Antibody Fv variants against a beta-lactamase hydrolase-like protein

The target was the beta-lactamase hydrolase-like protein phosphatase-like domain-containing protein from Pseudomonadota.

Target sequence: MTALIQINDDFFVAGQIALQDFATLAGQGFKAVVNNRPDGEEPSQPSSAEEAAAAAAAGVRYEQIPVTGPSISEADVRALQAVLAETDGPVLAHCRSGTRSLTLYAIGEVLDGRMQRDELQAFGIDHGIDLRGAEAWLARNGR

Starting Fv, numbered sequentially along each chain: VH: QVQLVQSGAEVKKPGSSVKVSCKASGGNFGRYRIHWVRQAPGQGLEWIGRITPYVGKTNYNQKFKGRATITADKSTSTAYMELSSLRSEDTAVYYCARTSLIKSIADYYWGQGTLVTVSS VL: QIQLTQSPSSLSASVGDRVTITCSASSSVLSIYWYQQKPGKAPKAWIYYTNNLLSGVPSRFSGSGSGTDYTLTISSLQPEDFATYYCQQNQNGSGTFGGGTKVEIK

Backbone model:
């Protein structure tokens, strides 16, 4: 199974997961999975419909919030935050590498004042993820 | 430097309530989760619950649901834990502890503890 | 809610010994915290997310495990290491502590 990166007690990010991983995630106690990956990025990529079916079979809540670096909007950020707020237990957000998933999370933390913009690079380094995309998004949006 | 300062020791009668405060100094209170943990004399650590002040979400150890109420006041950077219907077995040191939502989780600080003695 | 069972409840060992403390969960958890507590003091965070040492924790300490079975290991026990060690999980909006392991030096 793809390596999970723990962000806090309730939130994890990862790269692309396999359909059989949903049963494993449920057994580990995950309550929700967020897919931040648009369908069709790679030929071998499971579709969001296939992931949703695997999640349903495992009893795990599933949401697709598809983004690319250029497409990220505040609405995408807030959609991720809603899943986190509504879920009482561990949530996994995945994309290809985990970077987009953590980018959405980090933007929300800065917008809400829990993280300062100049803390983004250290936060990314602590988790082995490049968050320059979050910095760029904040700059473009005057935030 | 961020510090957690708890209210002073209390002596309570059975059946009464106690409310312990935990004031965070020097920081944005919304950046943290606040946990409440107690330790009876000679005993281990027992988790009571937590609050995430940004959203006001609380989670409780099932043992304490119905008796414990955890709240936070963001304007004063203070968390509270109220325990009702006190019994002698509630005699313990009550700790608050925080975890950061922003930085590495390595940023764990504990308050000094508040002794609550329940005796008739 | 998830219960944590620590073993042993106490142990006595000599300086230089390898010490292993186990923490078993009643159902699978994603990670475990470890705390060190000395008498009369508040606990100190020691290890987070199973295997990450807090700043200032000596490298002789390590954590490992997954699923239901976790360990804290001290590779060469030192006099300053006698304390009580607690494991904790904080999953599903529920925190639980293990019963603690008291480490005494002979």
């Amino acid at each position: 199974m793809t390596a999970l990166i723990q962000i806090n007690d309730d939130f994890f990010v990862a790269g692309q997961i396999a359909l059989q991983d949903f049963a494993t995630l449920a057994g580990q106690g995950f309550k929700a999975v967020v897919n931040n990956r648009p369908d069709g990025e790679e030929p071998s990529q499971p579709s969001s419909a296939e992931e949703a079916a695997a999640a349903a079979a495992a009893g795990v809540r599933y949401e697709q919030i598809p983004v690319t670096g250029p497409s990220i909007s505040e609405a995408d950020v807030r959609a991720l935050q809603a899943v986190l707020a509504e879920t009482d237990g561990p949530v996994l957000a995945h994309c290809r590498s985990g970077t987009r998933s953590l980018t959405l999370y980090a933007i929300g933390e800065v917008l809400d004042g829990r993280m300062q913009r100049d803390e983004l690079q250290a936060f990314g380094i602590d988790h082995g993820i490049d968050l320059r995309g979050a910095e760029a998004w904040l700059a473009r949006n005057g935030r | 430097q961020v510090q957690l300062v708890q209210s002073g020791a209390e002596v309570k009668k059975p059946g009464s309530s106690v409310k312990v405060s935990c004031k965070a100094s020097g920081g944005n209170f919304g950046r943290y989760r606040i946990h409440w943990v107690r330790q009876a004399p000679g005993q281990g650590l027992e988790w009571i619950g937590r609050i995430t002040p940004y959203v006001g979400k609380t989670n409780y150890n099932q043992k304490f649901k119905g008796r414990a109420t955890i709240t936070a006041d963001k304007s004063t950077s203070t968390a509270y834990m109220e325990l009702s219907s006190l019994r002698s077995e509630d005699t313990a040191v009550y700790y608050c502890a925080r975890t950061s939502l922003i930085k590495s989780i390595a940023d764990y600080y504990w308050g000094q503890g508040t002794l609550v003695t329940v005796s008739s | 809610q998830i219960q944590l069972t620590q073993s042993p409840s106490s142990l006595s060992a000599s300086v230089g010994d390898r010490v292993t403390i186990t923490c078993s969960a009643s159902s699978s958890v994603l990670s475990i915290y470890w705390y060190q507590q000395k008498p009369g003091k508040a606990p100190k965070a020691w290890i987070y997310y199973t295997n990450n040492l807090l700043s200032g924790v000596p490298s002789r300490f390590s954590g490992s495990g997954s699923g239901t079975d976790y360990t804290l290991t001290i590779s060469s026990l030192q006099p300053e290491d006698f304390a009580t060690y607690y494991c904790q999980q904080n999953q599903n909006g529920s925190g639980t502590f293990g019963g603690g392991t008291k480490v005494e030096i002979k």

All structures and effects on binding were computed, not measured, and reflect a structure prediction model's judgement of the interface.

Trial 1, VL Y49->T, gave a poorer predicted binder than the starting design. The CDR-L2 tyrosine had lain against Q6 and N8 on a target strand, and with threonine the complex could not be placed reliably. The short side chain probably lacked the ring's reach and flat surface.

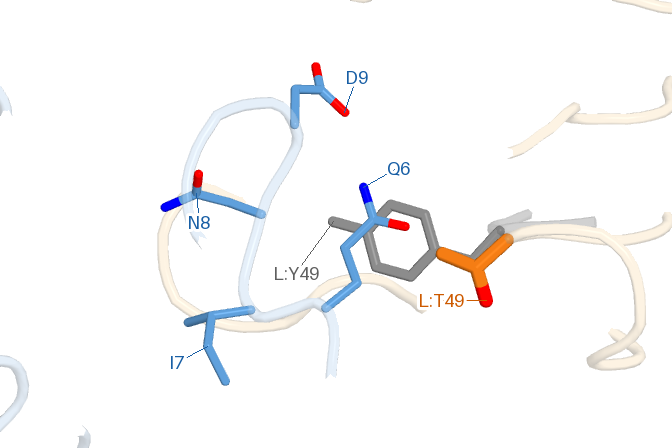
VL Y49->T, with the old side chain gray, the new one orange and target Q6, I7, N8 and D9 blue. Only one of the repeated predictions is pictured each time, with dashes for its possible hydrogen bonds; the description keeps to bonds found in a majority of the models.

In trial 2, VH V55->I + VH S100->P made a far better predicted binder, which became the running best. Neither original residue had held a steady contact. The longer isoleucine in CDR-H2 reached helical target A85, while the CDR-H3 proline grazed target N8. VH K57 also gained a salt bridge to target D88, and VH I102 and K103 settled against target F123 and H127, respectively. Proline may have steadied its loop, but neither mutation was tested alone.

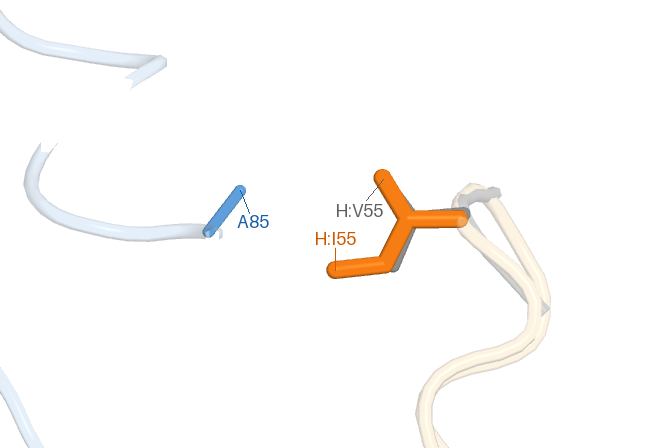
VH V55->I beside target A85.

Trial 3, VH K57->N, was a far poorer predicted binder than the running best. This CDR-H2 lysine had hydrogen-bonded to the backbone of target A85 and T87 while pairing with target D88. The variant had no dependable pose, plausibly because asparagine offered neither the length nor the charge.

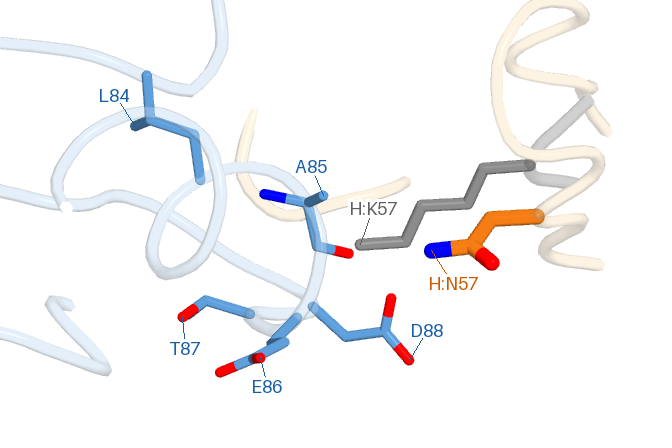
VH K57->N, overlaid on the earlier pose near target A85, T87 and D88.

VH K57->Y + VL L30->Y, in trial 4, produced a much poorer predicted binder. Besides removing the lysine, it replaced a CDR-L1 leucine nestled among target F12, Q28, F30 and P90. Tyrosine may have crowded that largely hydrophobic patch, but the pose was uncertain, and losing the lysine could have been enough.

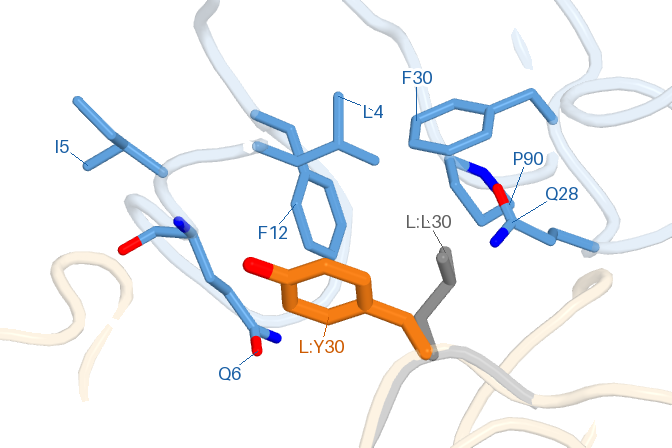
VL L30->Y, overlaid on the earlier pose among target F12, Q28, F30 and P90.

Trial 5 combined VL Q91->N + VL N92->F and yielded a poorer predicted binder. In CDR-L3, glutamine had hydrogen-bonded to the target Q28 backbone and rested on target P90, whereas the shorter asparagine only brushed target Q6 and D9. Next door, phenylalanine replaced glancing contacts with packing against target Q28, G29 and P90. That gain may not have covered the glutamine's loss, though the two effects could not be separated.

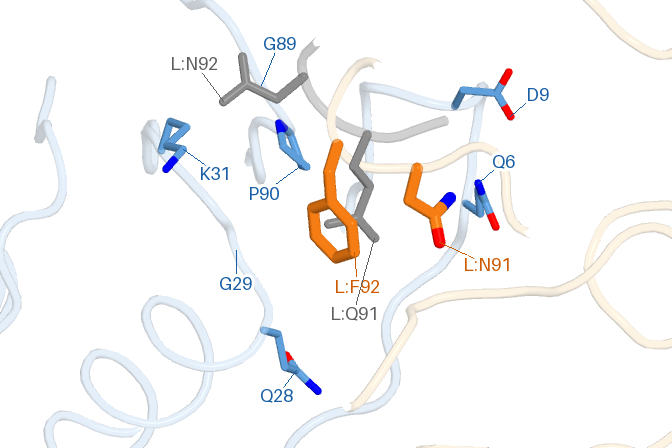
VL Q91->N + VL N92->F with target Q6, D9, Q28, G29 and P90.

With VH G30->L, trial 6 gave a better predicted binder and was carried forward. Glycine in CDR-H1 had scarcely reached target R114, but leucine packed against it. Arginine carries a long hydrocarbon stem beneath its charge, and covering more of it probably helped.

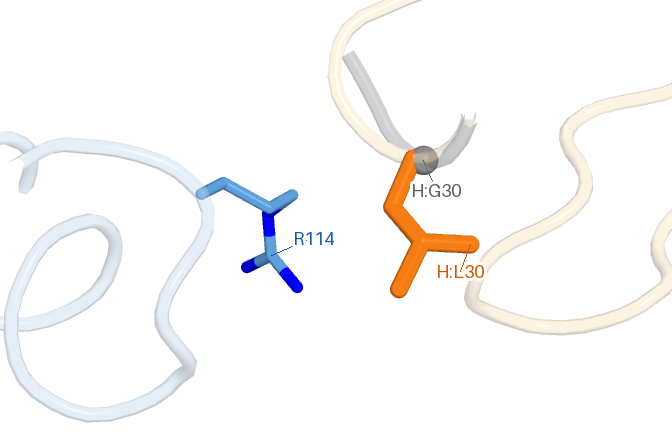
VH G30->L next to target R114.

Trial 7, VL S31->I, came out as a poorer predicted binder. The CDR-L1 serine's hydrogen bond to target Q6 gave way to packing on target Q6 and D9. Polar contacts appeared elsewhere, including a salt bridge from VH R33 to target D9, but packing on target Q28, M115 and H127 was lost. A small hydroxyl seemed to suit this polar spot better than a branched hydrocarbon.

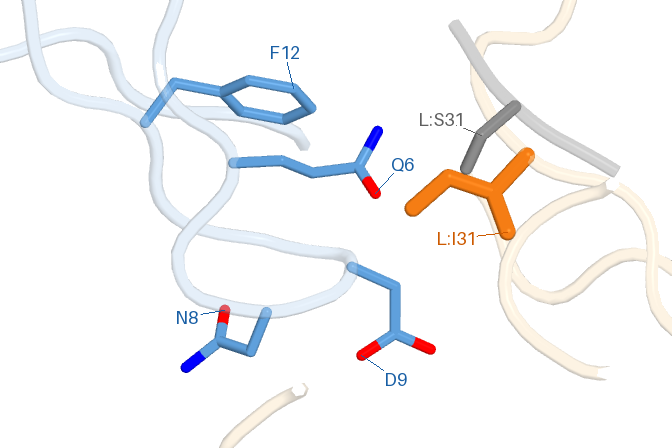
VL S31->I with target Q6, N8, D9 and F12.

In trial 8, VH K57->R + VL G93->M left predicted binding about the same, and the running best stood. Arginine kept the backbone hydrogen bonds to target A85 and T87, though it packed on target D88 in place of the salt bridge. The CDR-L3 methionine lay against target D10, D88 and G89, where glycine had made little contact. Another long, positive side chain thus looked tolerable, unless methionine masked a cost.

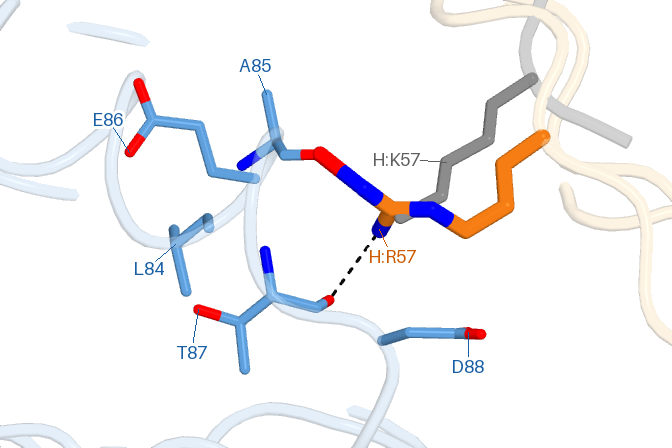
VH K57->R beside target A85, T87 and D88.

Trial 9, VH P100->T, was a comparable predicted binder and was not kept. Proline's light touch on target N8 disappeared, as did a hydrogen bond from the VH L101 backbone to that residue, and threonine made no lasting contact. Proline itself was apparently not essential to the gain in trial 2.

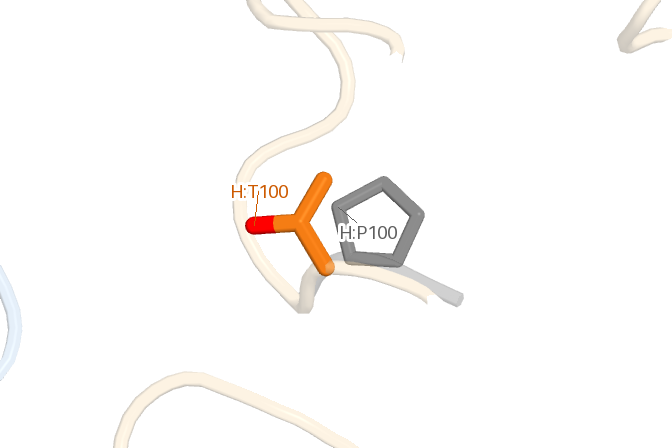
VH P100->T, with no target residue near enough to draw.

VH R31->E made trial 10 a far poorer predicted binder. The CDR-H1 arginine had packed on target R114, hydrogen-bonded to its backbone and formed a salt bridge with target E119. Glutamate instead put a negative charge beside that acid, probably repelling it. The losses extended to CDR-H2, where VH I55 left target A85 and VH K57 lost its bonds to the target backbone.

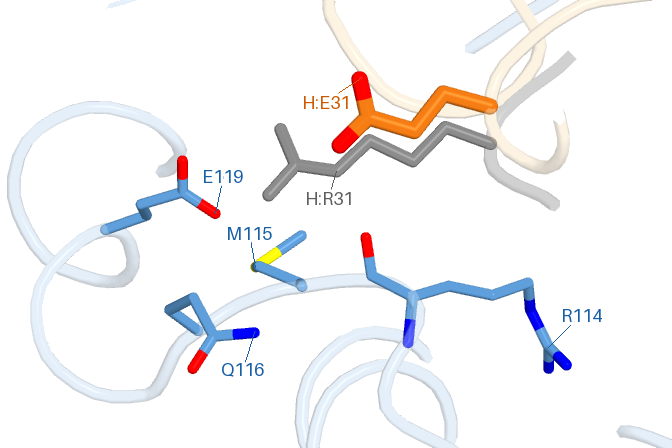
VH R31->E with target R114, M115, Q116 and E119.

Trial 11, VL V29->N, resulted in a much poorer predicted binder. Valine had only skimmed target Q28, so direct contacts did not explain why the variant lacked a reliable pose. It may have supported CDR-L1 from within, a role ill suited to a polar amide.

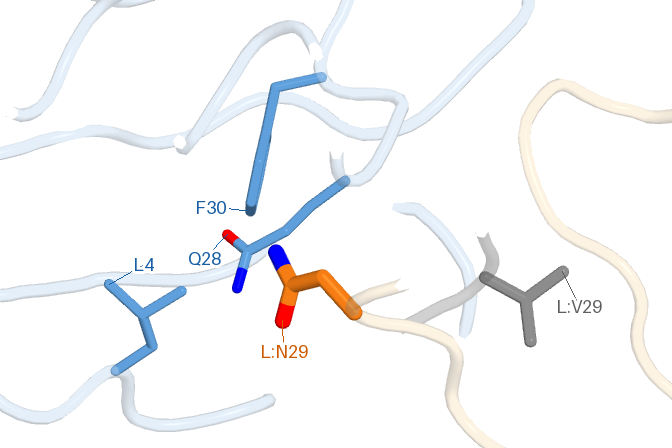
VL V29->N, overlaid on the earlier pose near target L4, Q28 and F30.

For trial 12, VH R50->N + VH L101->S gave a far poorer predicted binder. Asparagine in CDR-H2 offered nothing in place of arginine's salt bridge to target D10. In CDR-H3, the leucine's backbone had hydrogen-bonded to target N8 and Y105, whereas serine merely grazed target I7 and H127. The pose shifted, and contacts with target R114 and A85 were lost. Either mutation could have been responsible.

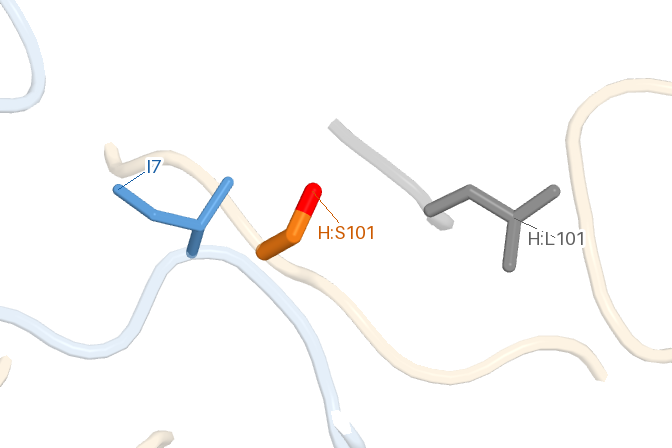
VH L101->S near target I7, with the old binder overlaid on the new pose.

Trial 13, VH Y54->Q, was a poorer predicted binder. The CDR-H2 tyrosine had packed against target R114, and glutamine hydrogen-bonded to it instead. A broad aromatic face probably served that arginine better than a polar contact competing with water.

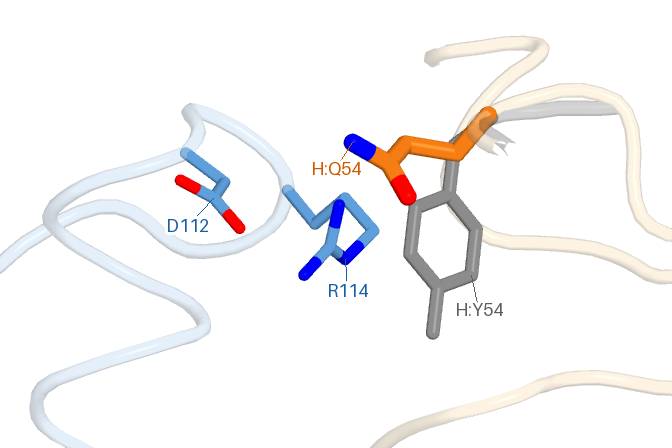
VH Y54->Q beside target D112 and R114.

In trial 14, VH K57->D led to a far poorer predicted binder. Aspartate held none of lysine's contacts with target A85, T87 and D88. VH I55 also lost its packing on target A85, and VH N59 its hydrogen bond to target D88. Aspartate's side chain cannot donate to backbone carbonyls and would be expected to repel a nearby acid. Together, the variants here suggested a need for both length and positive charge.

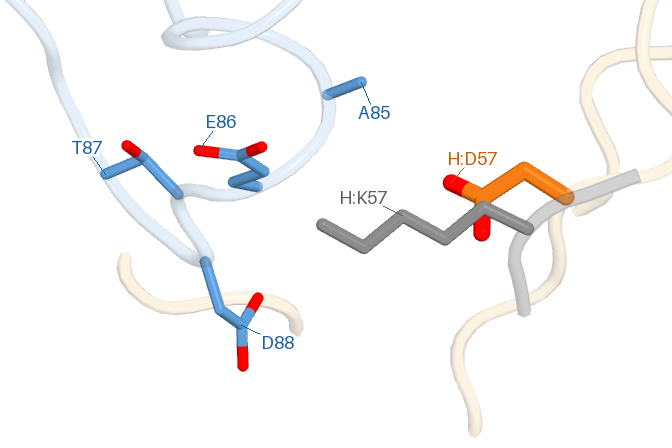
VH K57->D with target A85, E86, T87 and D88.

Trial 15 paired VH Y54->V + VL S28->L and was a much poorer predicted binder. Valine still packed on target R114, and the CDR-L1 leucine turned faint contacts with target G27 and Q28 into packing. VL Y49 gained a hydrogen bond to the target D9 backbone, while VH I55 and K57 let go of target A85. A cost for removing the aromatic ring would fit trial 13, but the leucine may also have contributed.

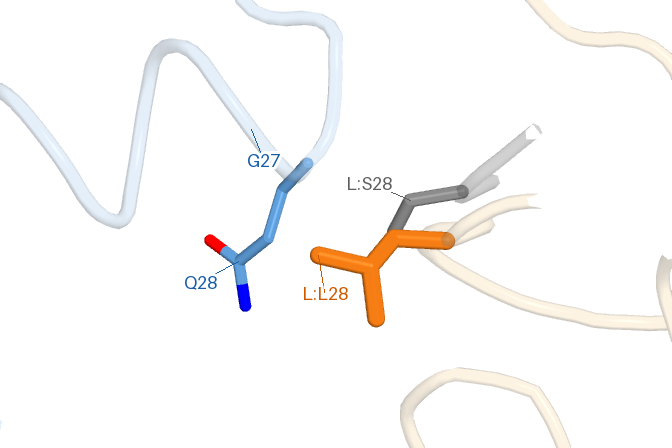
VL S28->L beside target G27 and Q28.

VH T99->H, in trial 16, produced a better predicted binder and became the running best. The CDR-H3 threonine had hydrogen-bonded to target D9, yet histidine made no steady target contact. VH K103 gained packing on target Q6 and a backbone-to-backbone hydrogen bond with target I7, and VL Y49 bonded to the target D9 backbone. Packing on target A85 and M115 was lost, along with the bond to target T87. Histidine may have reseated the loop, but similar bonds appeared in trial 7, so the contacts did not fully explain the gain.

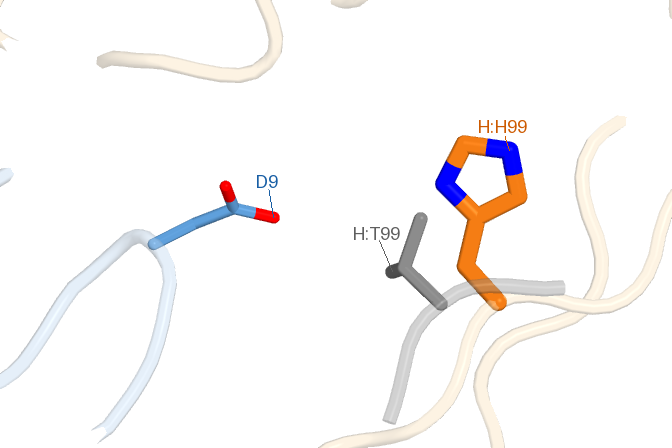
VH T99->H near target D9.

This variant was the overall best and a far better predicted binder than the start, with a confidently modelled interface. It carried VH G30->L + VH V55->I + VH T99->H + VH S100->P.

Final Fv: VH: QVQLVQSGAEVKKPGSSVKVSCKASGGNFLRYRIHWVRQAPGQGLEWIGRITPYIGKTNYNQKFKGRATITADKSTSTAYMELSSLRSEDTAVYYCARHPLIKSIADYYWGQGTLVTVSS VL: QIQLTQSPSSLSASVGDRVTITCSASSSVLSIYWYQQKPGKAPKAWIYYTNNLLSGVPSRFSGSGSGTDYTLTISSLQPEDFATYYCQQNQNGSGTFGGGTKVEIK

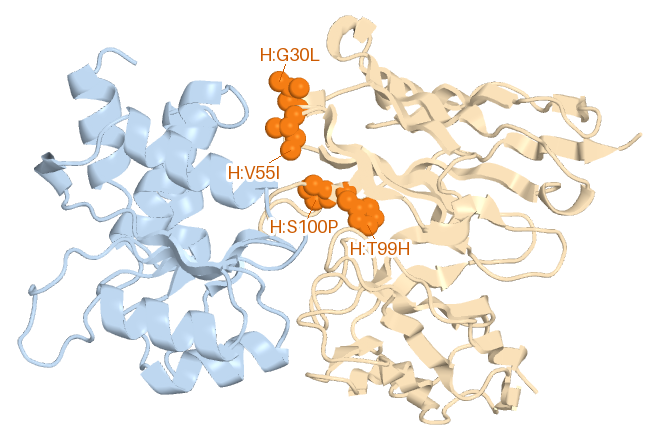
The final complex, with the target pale blue, the binder pale orange and side chains that differ from the start as orange spheres.

Overall, the predictions favored long, positive side chains facing the target's acids: VH R31 at target E119, VH K57 (or perhaps arginine) at target D88 and the nearby backbone, and, less directly tested, VH R33 and R50 at target D10. Around target R114 they favored leucine at VH 30 and an aromatic ring at VH 54. Along target Q6 to D9 they preferred tyrosine at VL 49, a small polar residue at VL 31 and a CDR-H3 bonded through its backbone, with histidine at VH 99. Isoleucine at VH 55 with proline or threonine at VH 100 also fared well, and VL L30 covered the hydrophobic patch at target F12, F30 and P90. The predictions argued against acids at VH 31 or 57, short replacements for VH K57, VH Y54 or VL Y49, and a polar residue at VL 29. Added hydrophobic contact alone did not reliably make a better predicted binder.